The target is an HTH tetR-type domain-containing protein from Bacillota.

Target sequence: MPKVNHEYVIRKKSSIIEAALSVCKVKPLYEITMKDIINASGLSQGGIYRYYSDLDEILVAVINQSNSNVEYTQEIDAIIDNSNSPKETIENLFTFLGEYIKENLSTVGKIQFELTIIFANNPERQKKMLSNITENESGQYLIERLFSTIHEGISNGSFKPVVSLEDLFPFIMTSIDGIVRDVVLQKCYGMFQNEEKQLDEIRLMDTLCKSVLLFLGSK

Starting nanobody, numbered sequentially along its chain: QVQLQQSGGGLVQAGGSLRLSCAASGRTFSSNSYGWFRQAPGKEREFVGGINGFWNLRTYADSVRGRFTISRDDAKATVYLQMNSLKPEDTAVYYCATADSRGYVRLDSEYDIWGQGTQVTVSS

In silico complex, binder last:
């Protein structure tokens, strides 16, 4: 009975994750089976079940790998440190968020979007999977620093909001969610097939930023 | 109708750790927001950290960022504040608060229900 070293296990898990990503690009999650991933991996059925007991474990591993590959805390800090005003900080953070969405959310964004629908009807599956998913710490940090900059600008008089923060916070959050959703629908589901009508997440974030600055009383 | 019961405070040496608990009586509310605030003698109440239950967004005051962590246990309807690397400047009465709010959880005006407070004392 041959012994398996840690590097071999890491390579096998990585190959299964890559196979799962390739299947997720072309199939909705509710249609994906372990057989699809086995076929895409080129491994035997026993070869995959040695590492993962079901589809949900593989999807968790895909999400966790994607989250571990995204480390933007230092870049976010650099934006804040190099900006000369709360207004400029907000502009640069919104630009960075647009670039973040453009570079990072196509396939994993599809998976997370579809899981939201599945979880709405299966709370036990949600509980099990979410307990094993690591948070997207860089994304949370980006949003947290954006809102802390708004609060700072209000405190020092740079901003004089014309709407309440109670209304502004949900507006910003739902607008970002809507942009992410529609970019995912475009990139992962083939919606908006006309390339002349493709959504531009960079321009959408810029427009949202301008809207937010107007609500903050900034010109 | 909802009440908050705080526990877990006390005396600790600088560099030590404490965990504060805030248990809600009444309905379990996973979408509610929770906040932790503190008030040192002679000072205004200040924000420590909070969690927005709707977007699961955590935020912290700069003075505690990286040292304090908020967590929640929905089965127990309890929110925790894990305080590590404690400094004498952290000495205060700590308050938890909750609301059914989608706001950015830094302002005490966003909270409807408050706990009684828990003393934390950090000695040199």
């Amino acid at each position: 009975m041959p012994k398996v070293n840690h590097e071999y296990v890491i390579r096998k898990k990585s190959s299964i994750i890559e196979a799962a990503l390739s299947v997720c690009k072309v199939k909705p999650l509710y249609e994906i089976t372990m057989k699809d991933i086995i076929n895409a991996s080129g491994l035997s059925q026993g070869g995959i079940y040695r590492y993962y007991s079901d589809l949900d474990e593989i999807l968790v591993a895909v999400i966790n790998q994607s989250n571990s590959n995204v480390e933007y805390t230092q870049e976010i800090d650099a934006i804040i440190d190099n900006s000369n005003s709360p207004k400029e900080t907000i502009e640069n953070l919104f630009t960075f968020l647009g670039e973040y969405i453009k570079e990072n959310l196509s396939t994993v964004g599809k998976i997370q979007f579809e899981l939201t629908i599945i979880f709405a009807n299966n709370p036990e599956r949600q509980k099990k999977m979410l307990s094993n998913i690591t948070e997207n710490e860089s994304g949370q940090y980006l949003i947290e620093r954006l809102f802390s900059t708004i609060h700072e600008g209000i405190s020092n008089g740079s901003f004089k909001p014309v709407v309440s923060l109670e209304d502004l916070f949900p507006f910003i959050m739902t607008s970002i969610d809507g942009i992410v959703r529609d970019v995912v629908l475009q990139k992962c589901y083939g919606m908006f097939q006309n390339e002349e009508k493709q959504l531009d997440e960079i321009r959408l974030m810029d427009t949202l930023c301008k809207s937010v600055l107007l609500f903050l009383g900034s010109k | 109708q909802v009440q908050l019961q705080q526990s877990g405070g006390g005396l600790v040496q600088a560099g030590g750790s404490l965990r504060l608990s805030c248990a809600a009586s009444g309905r379990t509310f996973s979408s509610n927001s929770y906040g932790w605030f503190r008030q040192a003698p002679g000072k205004e109440r200040e924000f420590v950290g909070g969690i927005n239950g709707f977007w699961n967004l955590r935020t912290y005051a700069d003075s505690v960022r990286g040292r304090f962590t908020i967590s929640r246990d929905d089965a127990k309807a309890t929110v925790y504040l894990q305080m590590n690397s404690l400094k004498p400047e952290d000495t205060a009465v700590y308050y938890c608060a909750t609301a059914d709010s989608r706001g950015y959880v830094r302002l005490d005006s966003e909270y409807d229900i408050w706990g009684q407070g828990t003393q934390v004392t950090v000695s040199s």

All structures and outcomes described here come from computation, and none has been measured in an experiment.

## Arg106Met

Introduced into this binder, Arg106Met is a predicted improvement for binding. In CDR3, Arg106 forms a salt bridge with target Glu144 and rests against target His151. Methionine gives up the bridge but lies against both Ser148 and His151, while binder Tyr104 loses its hydrogen bond to the Ser148 backbone. This stretch of target helix seems to reward nonpolar contact more than charge pairing. The mutant becomes the current lead.

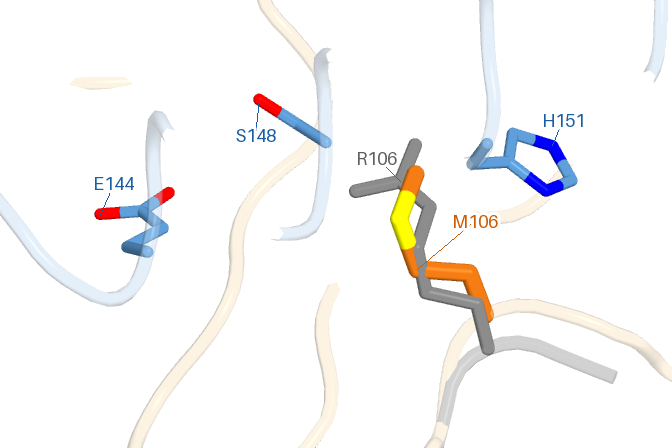
Arg106Met is shown with the old side chain in gray, the new one in orange, and target Glu144, Ser148 and His151 in blue. Dashes in these pictures mark polar contacts in a single prediction; only those that persist from model to model count as bonds in the text.

## Arg102Glu and Gly103Leu

Should Arg102Glu and Gly103Leu be made, recognition of the target is expected to deteriorate. In CDR3, Arg102 grazes target Glu166 and Pro170, whereas glutamate finds no stable partner. Leu103 presses on target Phe169, which glycine only brushes, but binder Leu57 parts from target Gln140, and binder Tyr104 from target Phe147. Either repulsion from Glu166 or the added bulk could be responsible.

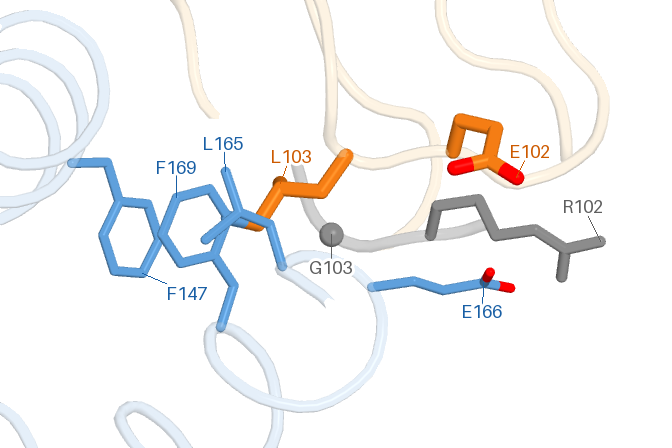
Gly103Leu and Arg102Glu are shown with target Phe147, Leu165, Glu166 and Phe169.

## Leu57Val and Arg102Met

If the binder takes on Leu57Val and Arg102Met, its engagement with the target is predicted to be enhanced. In CDR2, the shorter Val57 keeps target Ile143 and trades Gln140 and Phe147 for Phe169. Met102, like the arginine, only skims the surface. Elsewhere, binder Asn52 reaches Phe169, and binder Ser101 gains a hydrogen bond to target Glu166. The loops may settle more comfortably, though neither replacement can be credited alone. Both join the current lead.

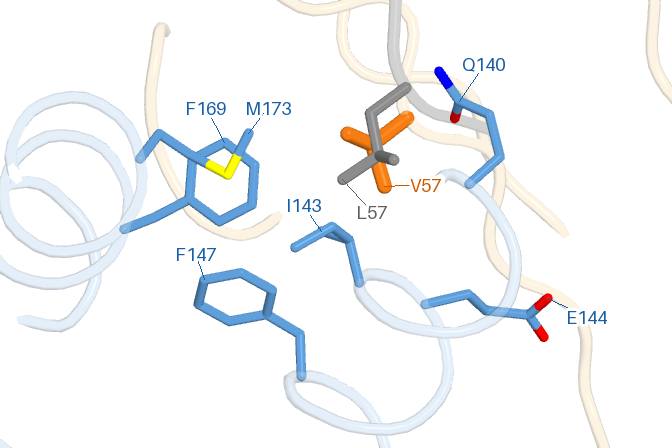
Leu57Val is shown among target Gln140, Ile143, Phe147 and Phe169.

## Gly103Pro and Tyr104Arg

Introduced together, Gly103Pro and Tyr104Arg are a large predicted setback for binding. In the current lead, Gly103 lies lightly against target Leu165, Glu166 and Phe169, and Tyr104 meets the rings of target Phe147 and His151. The mutant cannot be placed reliably on the target, so its contacts are unknown. Proline may distort the loop, and arginine may be a poor substitute for an aromatic ring.

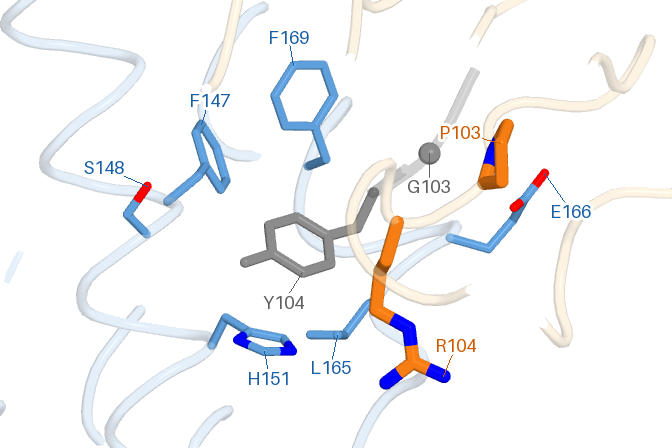
Gly103Pro and Tyr104Arg are laid onto the current lead's pose beside target Phe147, His151, Leu165, Glu166 and Phe169.

## Gly103Leu

Should Gly103Leu be made alone, predicted recognition of the target deteriorates sharply. Leucine turns glycine's glancing contacts with target Leu165, Glu166 and Phe169 into close packing. However, binder Asn52, Trp55 and Val57 all lose Phe169, with Val57 picking up target Glu144. The larger side chain may make room for itself at the expense of the surrounding fit.

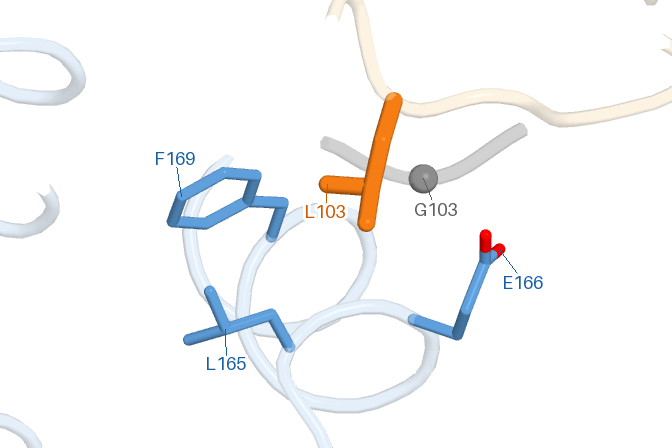
Gly103Leu is shown beside target Leu165, Glu166 and Phe169.

## Thr59Arg and Met102Ile

If the binder takes on Thr59Arg and Met102Ile, its modelled engagement with the target is impaired. Thr59 in CDR2 only brushes target Glu144 and Ser148, while arginine lies against Glu144 without forming a salt bridge. Ile102 firms up methionine's faint contact with target Pro170. These closer contacts do not explain the decline, and neither replacement is kept.

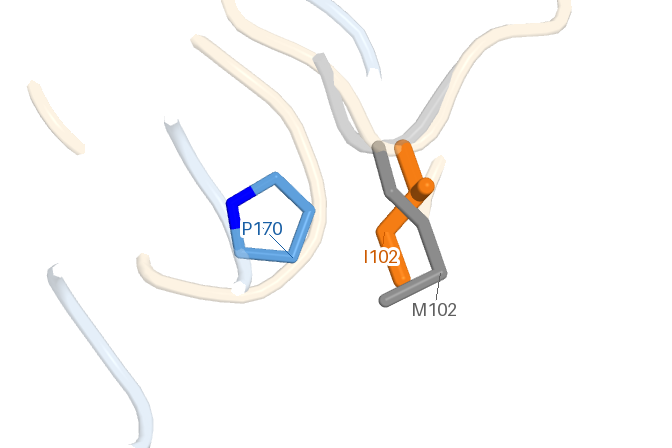
Met102Ile is shown next to target Pro170.

## Trp55Lys

Introduced into the current lead, Trp55Lys is a computed setback for binding. The broad ring of Trp55 in CDR2 covers target Phe169, Pro170 and Met173. Lysine exchanges that packing for a salt bridge with target Asp177. Binder Asn52 and Val57 also lose Phe169, although binder Phe54, Val57 and Tyr104 gain target Met173, Phe147 and Ser148, respectively. A charge pair apparently cannot repay the loss of tryptophan from this hydrophobic patch.

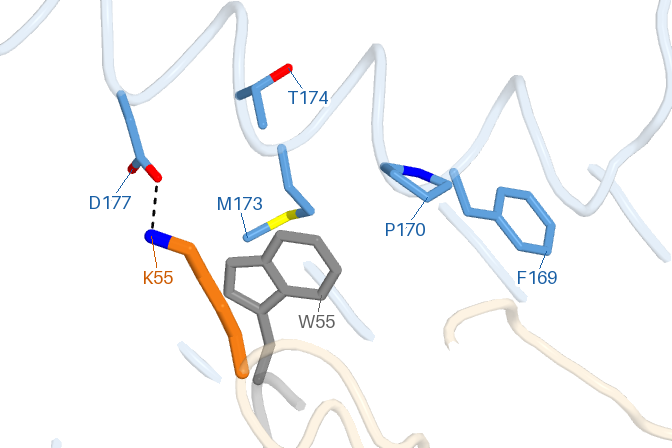
Trp55Lys is shown with target Phe169, Pro170, Met173 and Asp177.

## Gly103Asn

Should Gly103Asn be made, recognition of the target is predicted to deteriorate. Asparagine makes the same faint contacts as glycine with target Leu165, Glu166 and Phe169, so the contacts offer no explanation. One possibility is that CDR3 benefits from glycine's unusual backbone freedom.

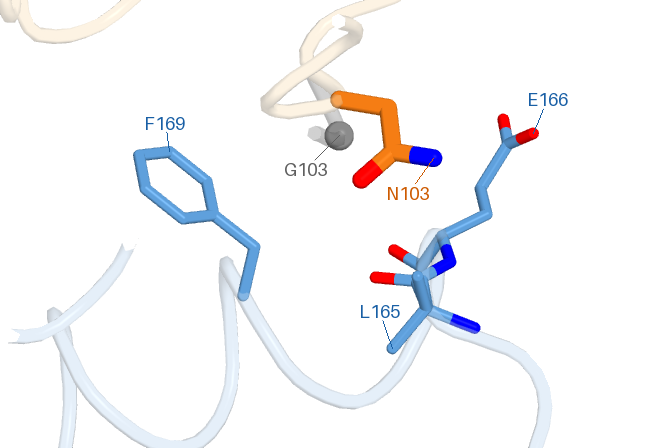
Gly103Asn is shown near target Leu165, Glu166 and Phe169.

## Gly103Thr

If the binder takes on Gly103Thr, its engagement with the target is expected to be impaired. Threonine sits more firmly than glycine on target Leu165 and Phe169, and binder Tyr104 regains its hydrogen bond to the backbone of target Ser148. As with leucine, binder Asn52, Trp55 and Val57 lose Phe169. Since both polar and nonpolar side chains fare worse here, glycine's small size or flexibility is probably what matters, and the current lead keeps it.

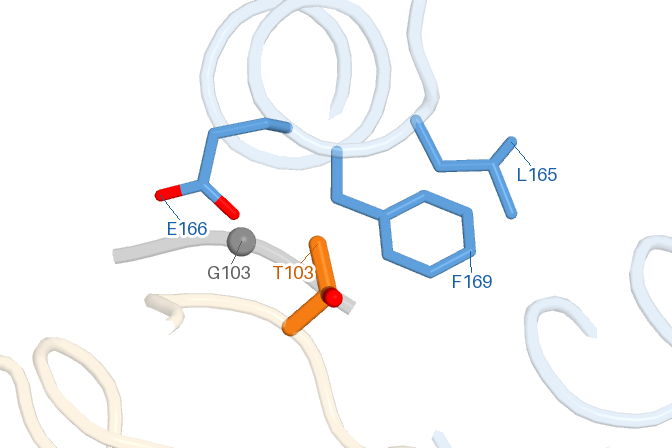
Gly103Thr is shown alongside target Leu165, Glu166 and Phe169.

## Thr59Ser and Tyr104Phe

Introduced as a pair, Thr59Ser and Tyr104Phe are a predicted improvement for binding. Ser59 settles against target Glu144, which threonine hardly reaches. Phe104 retains target Phe147 and His151 and adds Ser148 and Phe169, while binder Met106 also comes against Ser148. Removing a methyl and a hydroxyl may allow a closer fit, though their contributions cannot be separated.

Binder Asn52, Trp55 and Val57 lose Phe169 here too, so that loss alone need not be harmful. This mutant becomes the current lead.

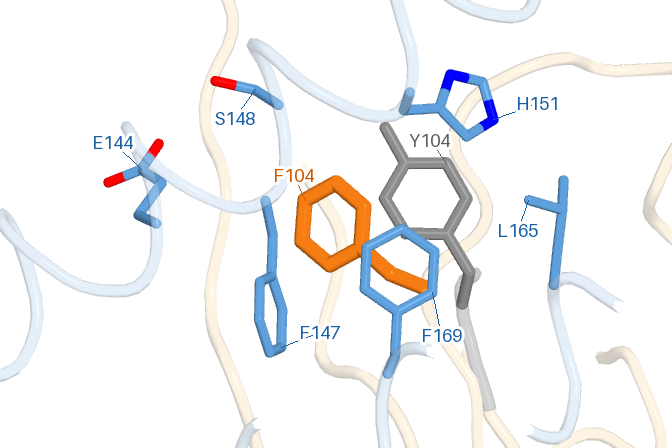
Tyr104Phe is shown among target Phe147, Ser148, His151 and Phe169.

## Ser59Arg

Should Ser59Arg be made, computed recognition of the target deteriorates greatly. Arginine rests on target Glu144 as serine does, again without a salt bridge, and binder Trp55 loses target Thr174. Both mutants carrying Arg59 fall behind, which suggests that this site suits a small residue. An opposite charge nearby does not guarantee a useful pair.

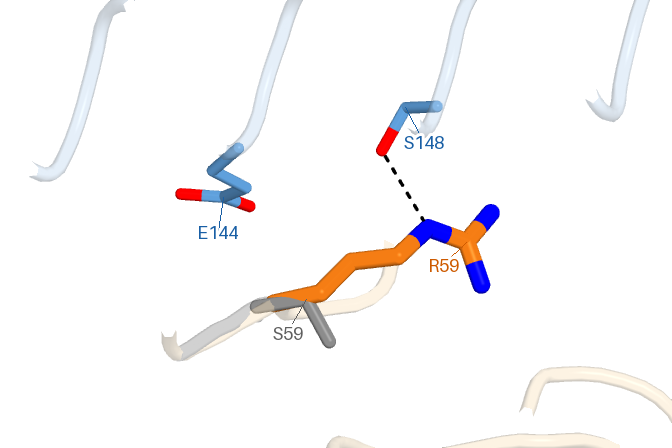
Ser59Arg is shown with target Glu144 and Ser148.

## Val57Leu and Ser101Asp

If the binder takes on Val57Leu and Ser101Asp, its engagement with the target is predicted to suffer. Val57 contacts target Ile143 and Phe147, whereas leucine shifts to Gln140 and Met173. In CDR3, Asp101 replaces a hydrogen bond to target Glu166 with a close approach of two negative charges.

Nearby, binder Met102 trades its backbone hydrogen bond to Glu166 for contact with target Pro170, binder Phe104 swaps target Ser148 for Glu144, and binder Trp55 loses target Thr174. Repulsion is a plausible cause, but the leucine may contribute.

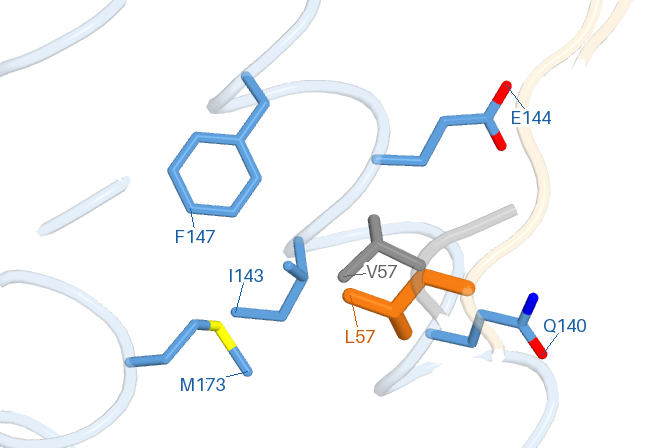
Val57Leu is shown with target Gln140, Ile143, Phe147 and Met173.

## Phe104Val and Leu107Ile

Introduced into this binder, Phe104Val and Leu107Ile are a major setback for predicted binding. Val104 keeps target Phe147 and Phe169 but no longer reaches Ser148 or His151. Ile107 in CDR3 meets His151 just as leucine does. Binder Ser59 and Tyr60 lose their hold on target Glu144, and framework Arg65 shifts its packing from target Tyr141 to Arg145. The missing ring seems the likelier cause, although it is not tested alone.

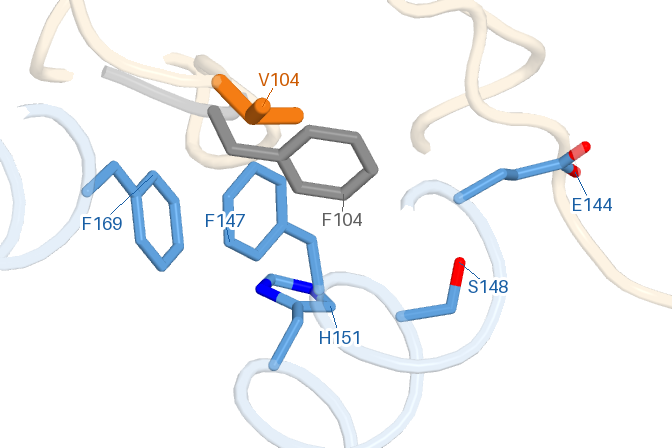
Phe104Val is shown beside target Phe147, Ser148, His151 and Phe169.

## Met102Leu and Phe104Ser

Should Met102Leu and Phe104Ser be made, recognition of the target is expected to weaken. Ser104 hydrogen bonds to target His151 and still touches Phe169, but gives up the ring's packing on Phe147, Ser148 and His151. Leu102 leans on target Pro170, and the hydrogen bonds from binder positions 101 and 102 to target Glu166 both disappear. Binder Asn56 gains a backbone hydrogen bond with target Gln140, apparently too little to offset these losses.

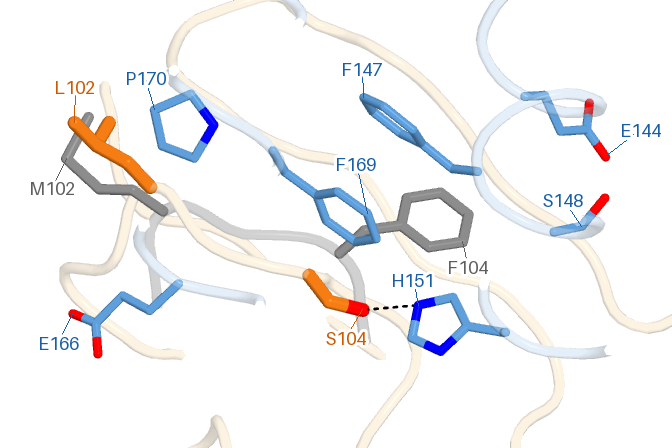
Phe104Ser and Met102Leu are shown with target Phe147, His151, Glu166, Phe169 and Pro170.

## Val57Arg and Val105Gln

If the binder takes on Val57Arg and Val105Gln, its modelled engagement with the target is severely impaired. Arg57 keeps target Ile143, exchanges Phe147 for Met173 and hydrogen bonds to Gln140. Position 105 in CDR3 stays peripheral, grazing target Glu166 instead of His151. Binder Met102 gains target Pro170, but binder Trp55 loses target Thr174, and binder Phe104 loses target Ser148 and His151. A long, charged residue in a largely nonpolar site may unsettle both aromatic side chains, though Gln105 could share the blame.

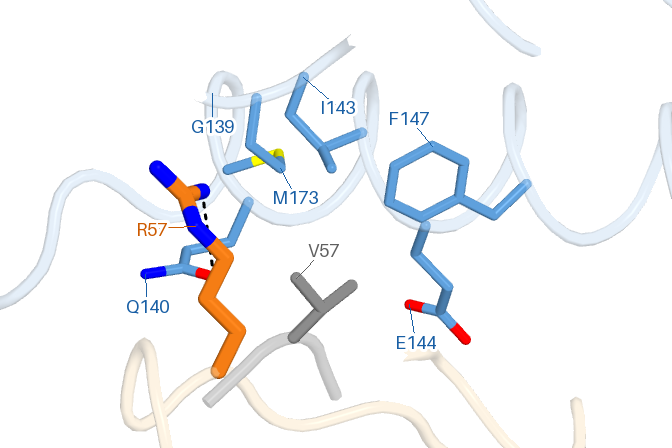
Val57Arg is shown among target Gln140, Ile143, Phe147 and Met173.

## What this target wants from a binder

The best design overall carries Leu57Val, Thr59Ser, Arg102Met, Tyr104Phe and Arg106Met. Its predicted binding is far better than that of the starting nanobody, and its interface is modelled with confidence.

Final sequence: QVQLQQSGGGLVQAGGSLRLSCAASGRTFSSNSYGWFRQAPGKEREFVGGINGFWNVRSYADSVRGRFTISRDDAKATVYLQMNSLKPEDTAVYYCATADSMGFVMLDSEYDIWGQGTQVTVSS

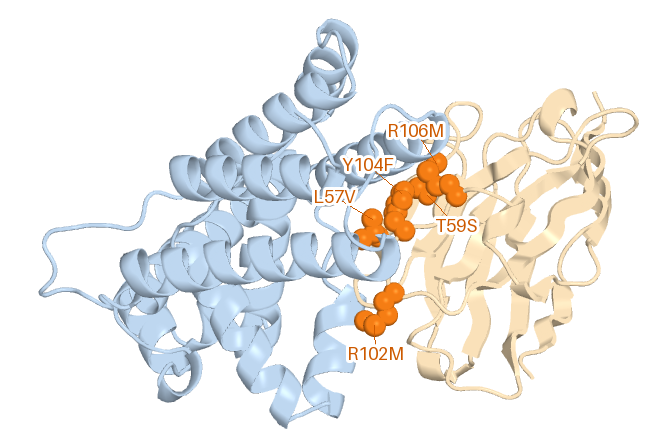
The whole final complex is shown with the target in pale blue, the binder in pale orange, and the side chains that differ from the start as orange spheres.

The predictions favor aromatic and nonpolar side chains against the target's helices. Binder Trp55 covers target Pro170, Met173 and Thr174, while binder Phe104 spans target Phe147, Ser148, His151 and Phe169. Around them, the binder's compact Val57 meets target Ile143 and Phe147, and its Met106 and Leu107 lie against target His151. Of the retained replacements, only Arg106Met shows its benefit in isolation.

Polar contacts complete the modelled interface. Binder Arg58 and Arg65 form salt bridges with target Glu135 and Glu144, respectively, and the binder's small Ser59 and its Tyr60 backbone also meet Glu144. Binder Ser101 and the Met102 backbone hydrogen bond to target Glu166, as binder Glu110 does to target His151.

The predictions also favor keeping glycine at binder position 103 and avoiding lysine at 55 and arginine at 59. Less directly, because the evidence comes from paired replacements, they argue against arginine at 57, acidic residues at 101 or 102, and loss of the ring at 104. On this surface, a new salt bridge or hydrogen bond is not expected to pay off when it costs aromatic packing.